Interviewer: The target is the bacterial addiction module toxin RelE: MDWRVVYFREASGRSPVETFIDGLAIEEKVEITVGIDMLRSHGISLGRPWVAPLGKGLWELRIRSRRQLRILYFLHTEKTFVLLHGFVKKTREVPQSEIQIAARRMKQYLGR

The starting nanobody, numbered sequentially along its chain, is: DVQLVESGGGLVQPGGSLRLSCAASGRTSSILAMGWFRQAPGKAREFVVAIAGDYIYNDAVSLEGRFTISRDNAKNTVYLQINSLRPEDTAVYYCASSTRYVGRGIKEWSDYGYWGQGTLVTVSS

In silico complex, binder last:
Amino acid sequence: MDWRVVYFREASGRSPVETFIDGLAIEEKVEITVGIDMLRSHGISLGRPWVAPLGKGLWELRIRSRRQLRILYFLHTEKTFVLLHGFVKKTREVPQSEIQIAARRMKQYLGR
Amino acid sequence: DVQLVESGGGLVQPGGSLRLSCAASGRTSSILAMGWFRQAPGKAREFVVAIAGDYIYNDAVSLEGRFTISRDNAKNTVYLQINSLRPEDTAVYYCASSTRYVGRGIKEWSDYGYWGQGTLVTVSS
């Protein structure tokens, strides 16, 4: 049984997460594909070190490759994860600015 | 574009072994995953095994560990080793590759954009 994974899309149809992934090196694309597949396969059972909560319904998916990659997401209804924001983490903690981007997109997805 | 050519199919006895090959050519540096699928007569296409980076994806419980994927990067070739063959393994075996990720996953045939023509494996009863 698989969970659904959906990419947040702007009004133009563009997905910021897809755009982020498209800019990665091939090795990073492979590792992030594996990470997304783990989320799809395990759903809410997926735990550390793959995921961690960020508060207010937001979560981070952690992809360790040559760089520390993050995808911020939330659980929507009907077993659906919505991927909101991707970035390269260069600090110990997820910067508040990255969280704010994901939070804004979650609000947009849920009804603006 | 990526082209895939399978080889190694044929007629085998139950309990026997067979090794299938899939040679990739074209834009092979863009390949994210390589996988094997099979389709028995009258059945839906079924995932067998795939490799992405250092990760192997399989249904070991349902296939009882009889199917093993390996890769030769110098030849851009993946292999499917099939051991302890049974009549129910009779199928056309397809090699497939993905150069992008999509929402359904590595075990889903719809996530693979490039396919070989298939090679028939027949296990006599």

Designer: Every structure and binding outcome here is a prediction from a modeled interface, not a measurement.

Interviewer: What does A52L/Y101F/R104N do to the nanobody?

Designer: Predicted binding is much stronger, making this the parent. In CDR2, L52 rests against target V30 and T33, where alanine only grazed V30, so added nonpolar surface may help. In CDR3, F101 keeps target T33 but loses tyrosine's contacts with Y7, I21 and the E18 backbone. N104, like arginine, skims target R40. No swap can be credited alone.

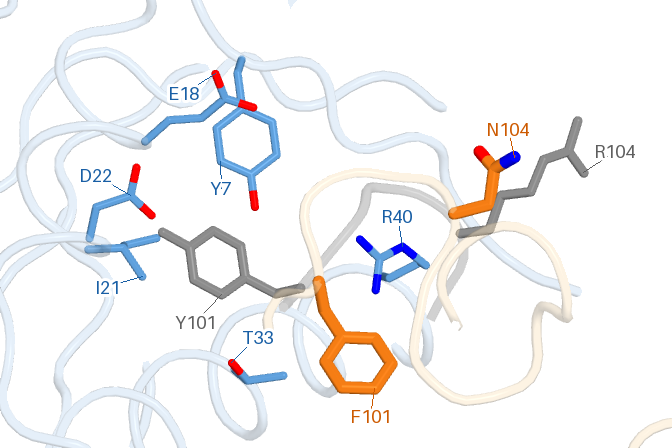
Y101F/R104N near target Y7, E18, I21, T33 and R40, with old side chains gray, new ones orange and target residues blue. Only one of the repeated predictions is pictured each time, with dashes for its possible hydrogen bonds; some don't hold up in repeat predictions, and the text doesn't count them.

Interviewer: And G103P/I106V, both in CDR3?

Designer: It outperforms in silico and becomes the parent. P103 keeps glycine's backbone hydrogen bond to target R40, adds one to Y7, and leans on Y7 and E18. V106 gives up isoleucine's contacts with target T33 and D37, while binder F101 gains target Y7 and I21. Proline may steady the loop.

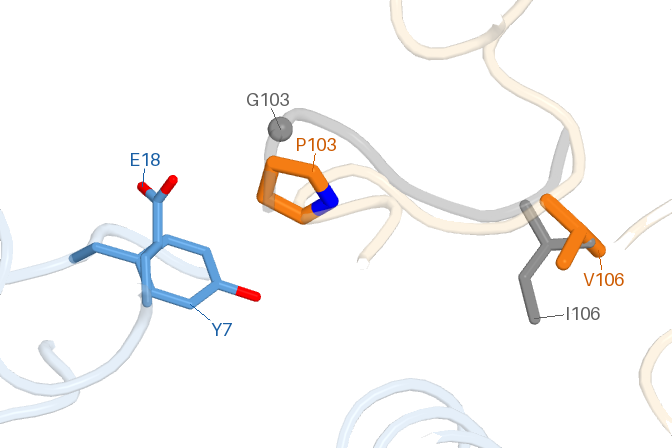
G103P/I106V near target Y7 and E18, with the old binder laid onto the new pose.

Interviewer: What about R100K/P103I?

Designer: Predicted binding is weaker, so the parent stays. Lysine keeps the charge but loses arginine's salt bridge with target D22. I103 still meets target Y7 and R40, but loses E18 and the backbone hydrogen bond to Y7.

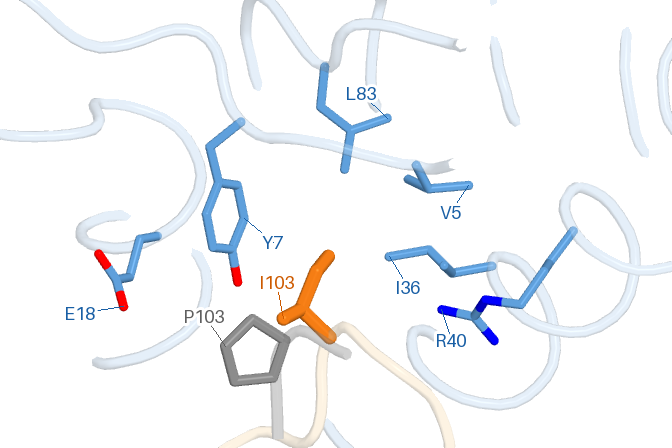
P103I beside target Y7, E18, I36 and R40.

Interviewer: How does Y57P/F101I fare?

Designer: It underperforms in silico. In CDR2, proline cannot replace tyrosine's hydrogen bond to target D37. I101 keeps target Y7, E18 and I21, but loses T33, I36 and a backbone hydrogen bond to D22, suggesting it cannot span the patch as phenylalanine does.

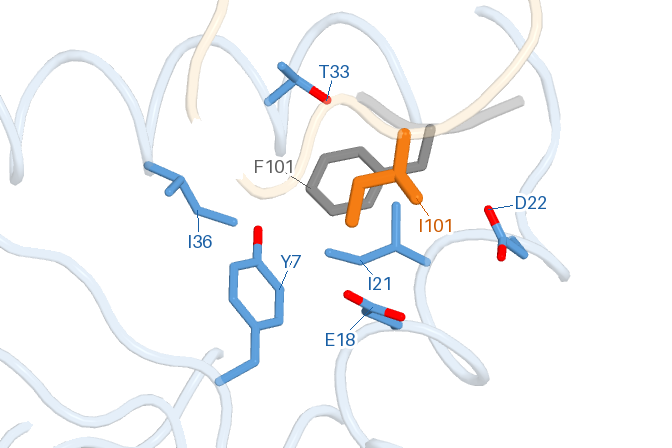
F101I among target Y7, I21, T33 and I36.

Interviewer: And S30K/G53T/N104D?

Designer: It is far less likely to bind, by the model. Old and new residues alike only brush target I26, V30 and R40, respectively. Binder Y55 loses target V30 and E31, but the contacts explain little of so large a drop.

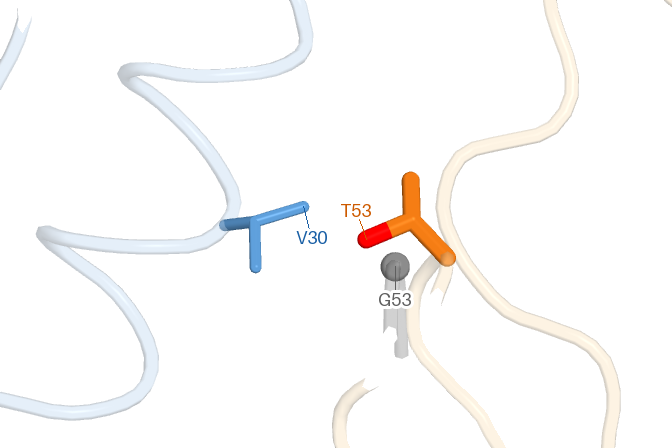
G53T beside target V30.

Interviewer: What comes of I31L/L52H?

Designer: The pair is predicted to diminish binding sharply. In CDR1, L31 loses a faint contact with target I26. H52 still meets target V30 and T33, but its polar ring may suit them less than leucine. Binder L32 also loses target V30.

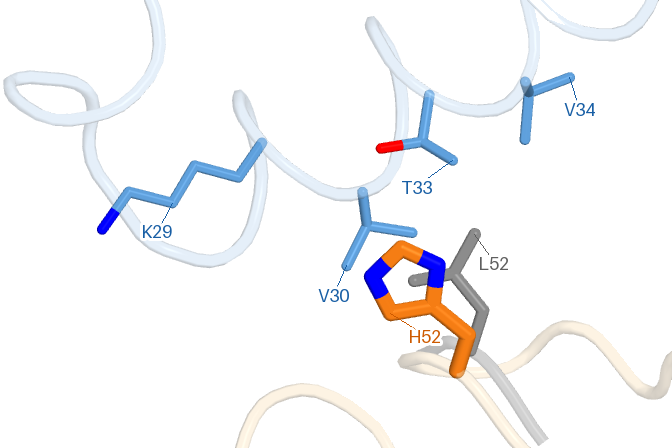
L52H near target K29, V30, T33 and V34.

Interviewer: And I31L/G53D/F101V?

Designer: Predicted binding is much weaker. L31 remains peripheral, and D53 sets a charge against nonpolar target V30. Of phenylalanine's broad patch, the smaller V101 retains only target T33. Either of those changes could be costly.

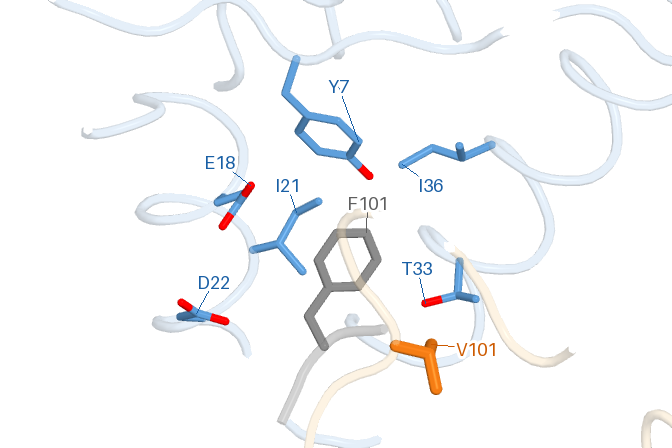
F101V among target Y7, I21, T33 and I36.

Interviewer: How about Y57F/F101Y/P103G?

Designer: It underperforms badly in silico. F57 touches target V34 and D37 but lacks the hydroxyl that bonded to D37. Y101 gains a hydrogen bond to target Y7 while losing E18, D22 and I36. G103 loses proline's packing and its bond to target R40, and may loosen the loop.

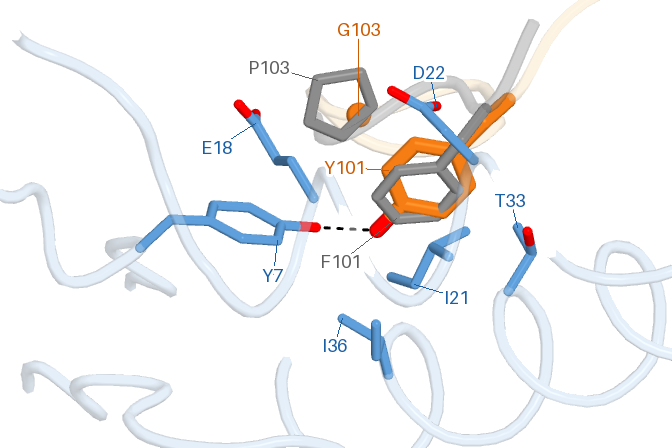
F101Y/P103G near target Y7, E18, I21 and I36.

Interviewer: What does L32G/R100M/F101P do?

Designer: The model makes it less likely to bind. G32 gives up leucine's contacts with target K29 and V30. M100 reaches those and I26, perhaps partly compensating, but forfeits the salt bridge with target D22. P101 keeps only target I21.

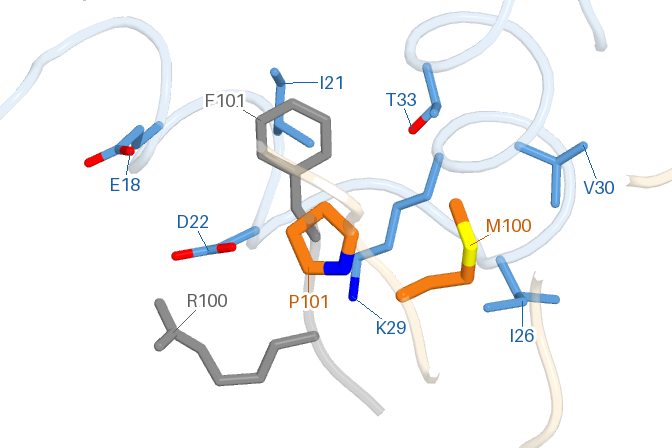
F101P/R100M near target I21, D22, I26, K29 and V30.

Interviewer: And I31P/N104Q?

Designer: Predicted binding is essentially unchanged, and the parent stays. Before and after, these positions merely graze target I26 and R40, which may explain the tolerance.

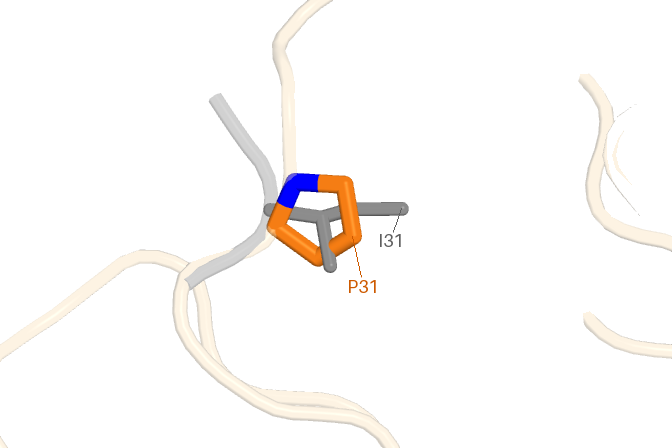
I31P, with no target residue close enough to draw.

Interviewer: What about Y57K/V102P?

Designer: This is predicted to boost binding and becomes the parent. Where tyrosine hydrogen-bonded to target D37, K57 makes a salt bridge, plus a hydrogen bond to S41. P102 settles against target T33, which valine hardly reached. Binder Y55 trades target V30 and E31 for a hydrogen bond to D37. Charge pairing and a stiffer loop may both contribute.

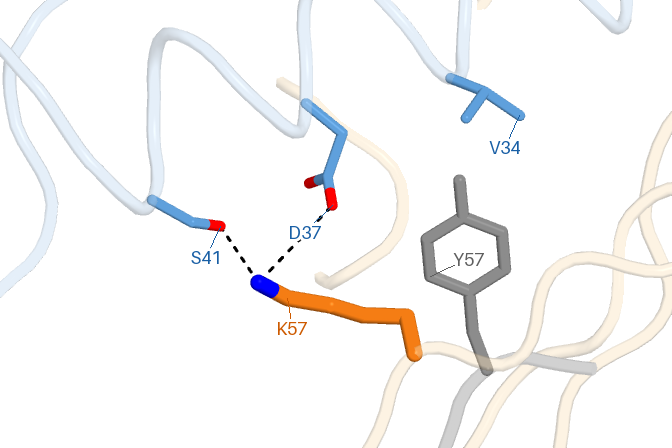
Y57K near target V34, D37 and S41.

Interviewer: How does L32Y/P102H compare?

Designer: Predicted binding is far weaker. Y32 keeps target K29 and V30 and adds a hydrogen bond to T33, but H102 loses proline's contact with T33. Binder F101 also loses target T33 and I36, so the new bond apparently cannot offset disturbed CDR3 packing.

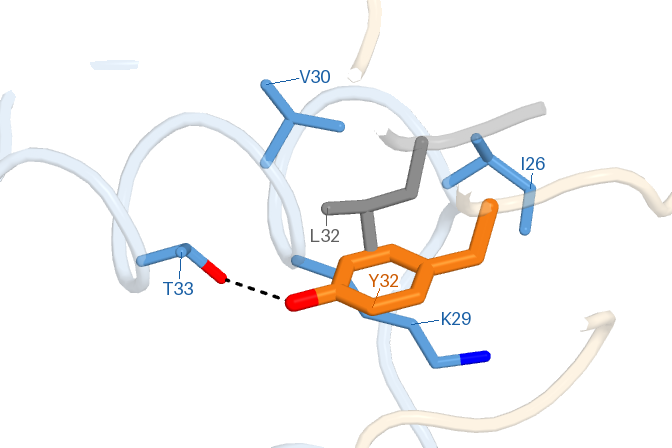
L32Y near target K29, V30 and T33.

Interviewer: And F101V/G105Y?

Designer: It heavily underperforms the parent in silico. V101 keeps target I21 and T33 and gains K29, but loses Y7 and I36. Y105, like glycine, only skims target R40, adding bulk with little new contact.

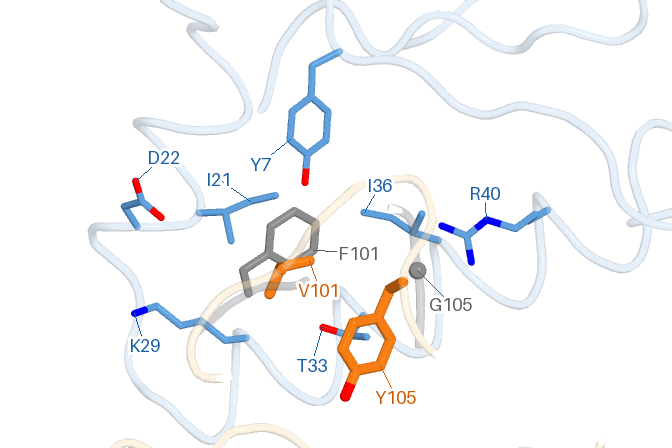
F101V/G105Y near target Y7, I21, T33, I36 and R40.

Interviewer: What happens with Y55L/F101L?

Designer: It is much less likely to bind, by the model, which cannot place it reliably. The new contacts are therefore unknown. The swaps remove the rings that covered target V34 and D37, and Y7, I21, T33 and I36, respectively.

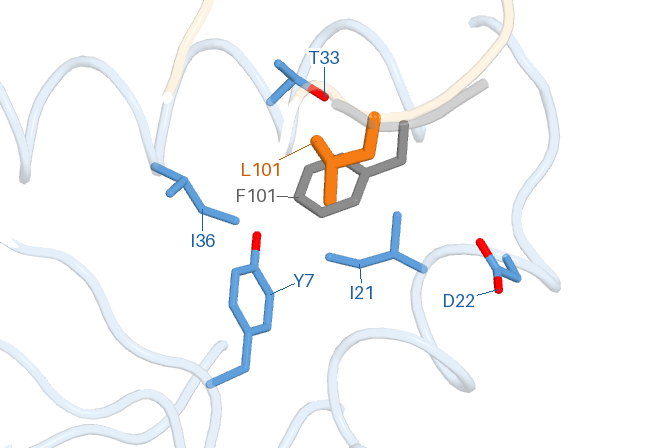
F101L with target Y7, I21, T33 and I36.

Interviewer: And L32V/Y55I/K57H?

Designer: These are predicted to diminish binding greatly. The shorter V32 only grazes target K29 and V30. I55 keeps target V34 but loses D37, and H57, usually uncharged, loses lysine's links to D37 and S41. New salt bridges from binder R100 to target E18 and D22 seem insufficient compensation.

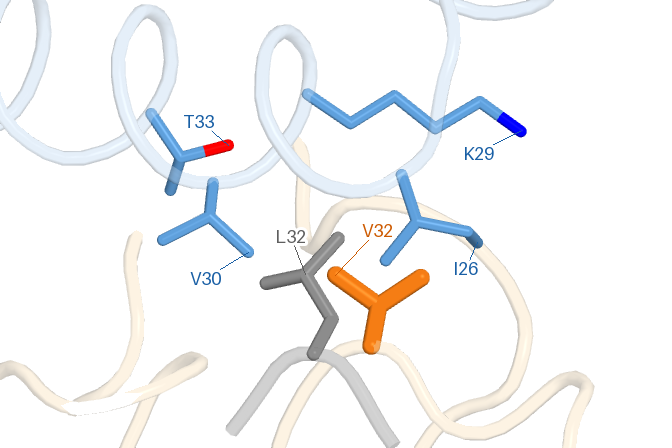
L32V near target I26, K29 and V30.

Interviewer: What about L32M/V106P?

Designer: Predicted binding is much weaker. M32 keeps target K29 and V30 and adds I26, while P106 presses on target D37, which valine only brushed. The contacts don't explain this loss.

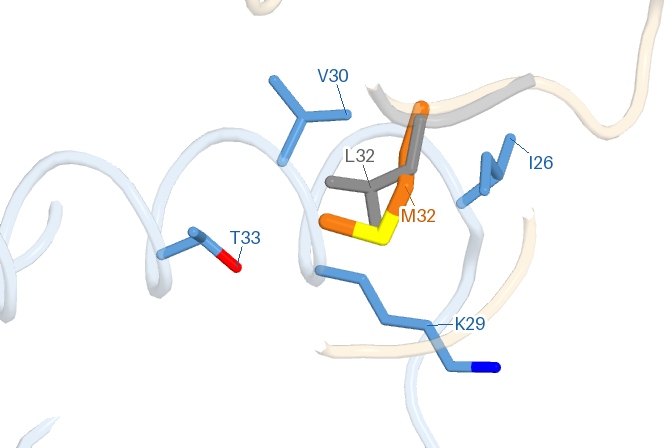
L32M near target I26, K29 and V30.

Interviewer: How does S30G/G53S/P103L do?

Designer: It underperforms by a wide margin in silico. Binder positions 30 and 53 stay marginal. L103 touches target Y7 and E18 but loses proline's backbone hydrogen bonds to Y7 and R40. The pose moves, and binder L32 leaves target K29 and V30, consistent with proline having helped position the binder.

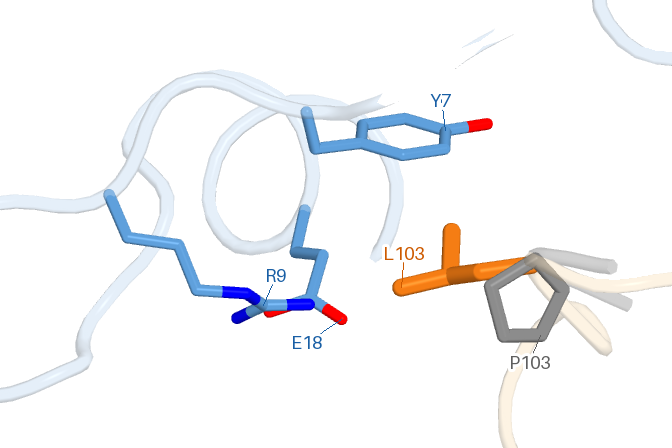
L103 replacing P103 near target Y7, R9 and E18.

Interviewer: And L32D/Y55T?

Designer: By the model, it is far less likely to bind. D32 forms a salt bridge with target K29 and touches I26, but loses V30. T55 trades target V34 and D37 for V30. The binder shifts and its K57 loses target D37 and S41, which may outweigh the new charge pairing.

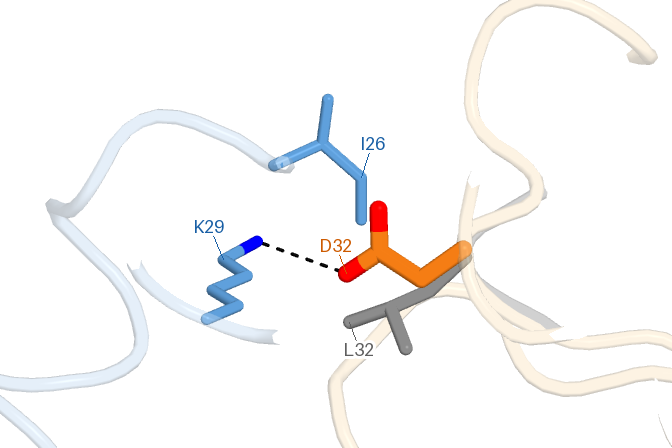
L32D near target I26 and K29, with the old binder laid onto the new pose.

Interviewer: What about L32Y/Y55F/K57N?

Designer: Predicted binding is far weaker, with no trustworthy arrangement of the complex to inspect. The swaps enlarge the side chain facing target K29 and V30, and remove both the hydroxyl and the charge that engaged target D37. Their separate effects are unknown.

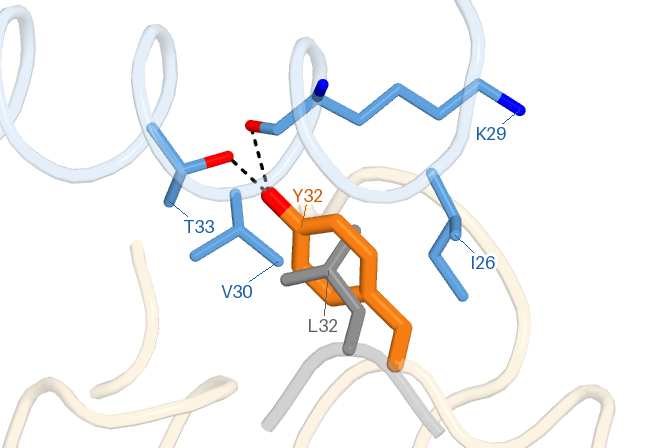
L32Y with target I26, K29, V30 and T33.

Interviewer: Which design is best overall?

Designer: The one carrying A52L/Y57K/Y101F/V102P/G103P/R104N/I106V. Its predicted binding is much stronger than the start's, and its interface is modeled with confidence. Its sequence is: DVQLVESGGGLVQPGGSLRLSCAASGRTSSILAMGWFRQAPGKAREFVVAILGDYIKNDAVSLEGRFTISRDNAKNTVYLQINSLRPEDTAVYYCASSTRFPPNGVKEWSDYGYWGQGTLVTVSS

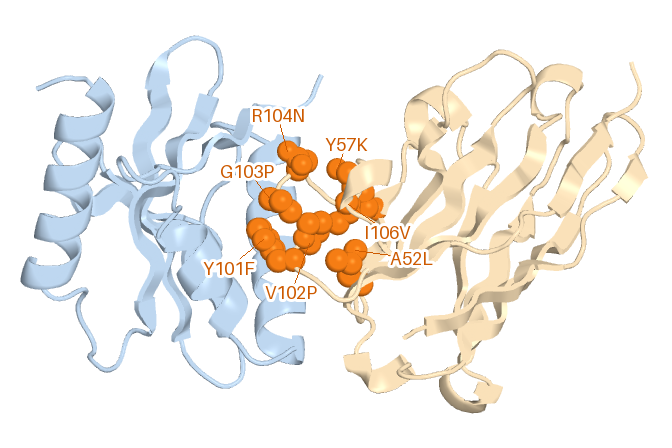
The final complex, with the target pale blue, the binder pale orange and side chains that differ from the start as orange spheres.

Interviewer: What does this target want from a binder?

Designer: The predictions favor nonpolar cover over a mostly helical face, with polar partners for target D37. In CDR3, that means F101 spanning target Y7, I21, T33 and I36, P102 against T33, and P103 with its backbone bonded to Y7 and R40. In CDR1 and CDR2, they favor L32 on target K29 and V30, L52 on T33, Y55 covering V34 and hydrogen-bonding to D37, and a positive K57 reaching D37 and S41.

They argue against shrinking the rings at binder 55 and 101, replacing the prolines at 102 and 103, putting polar side chains at 32 or 52, or giving up the bonds to target D37. An extra hydrogen bond or salt bridge seems not to repay lost packing. Since the swaps always come in groups, these preferences remain inferences.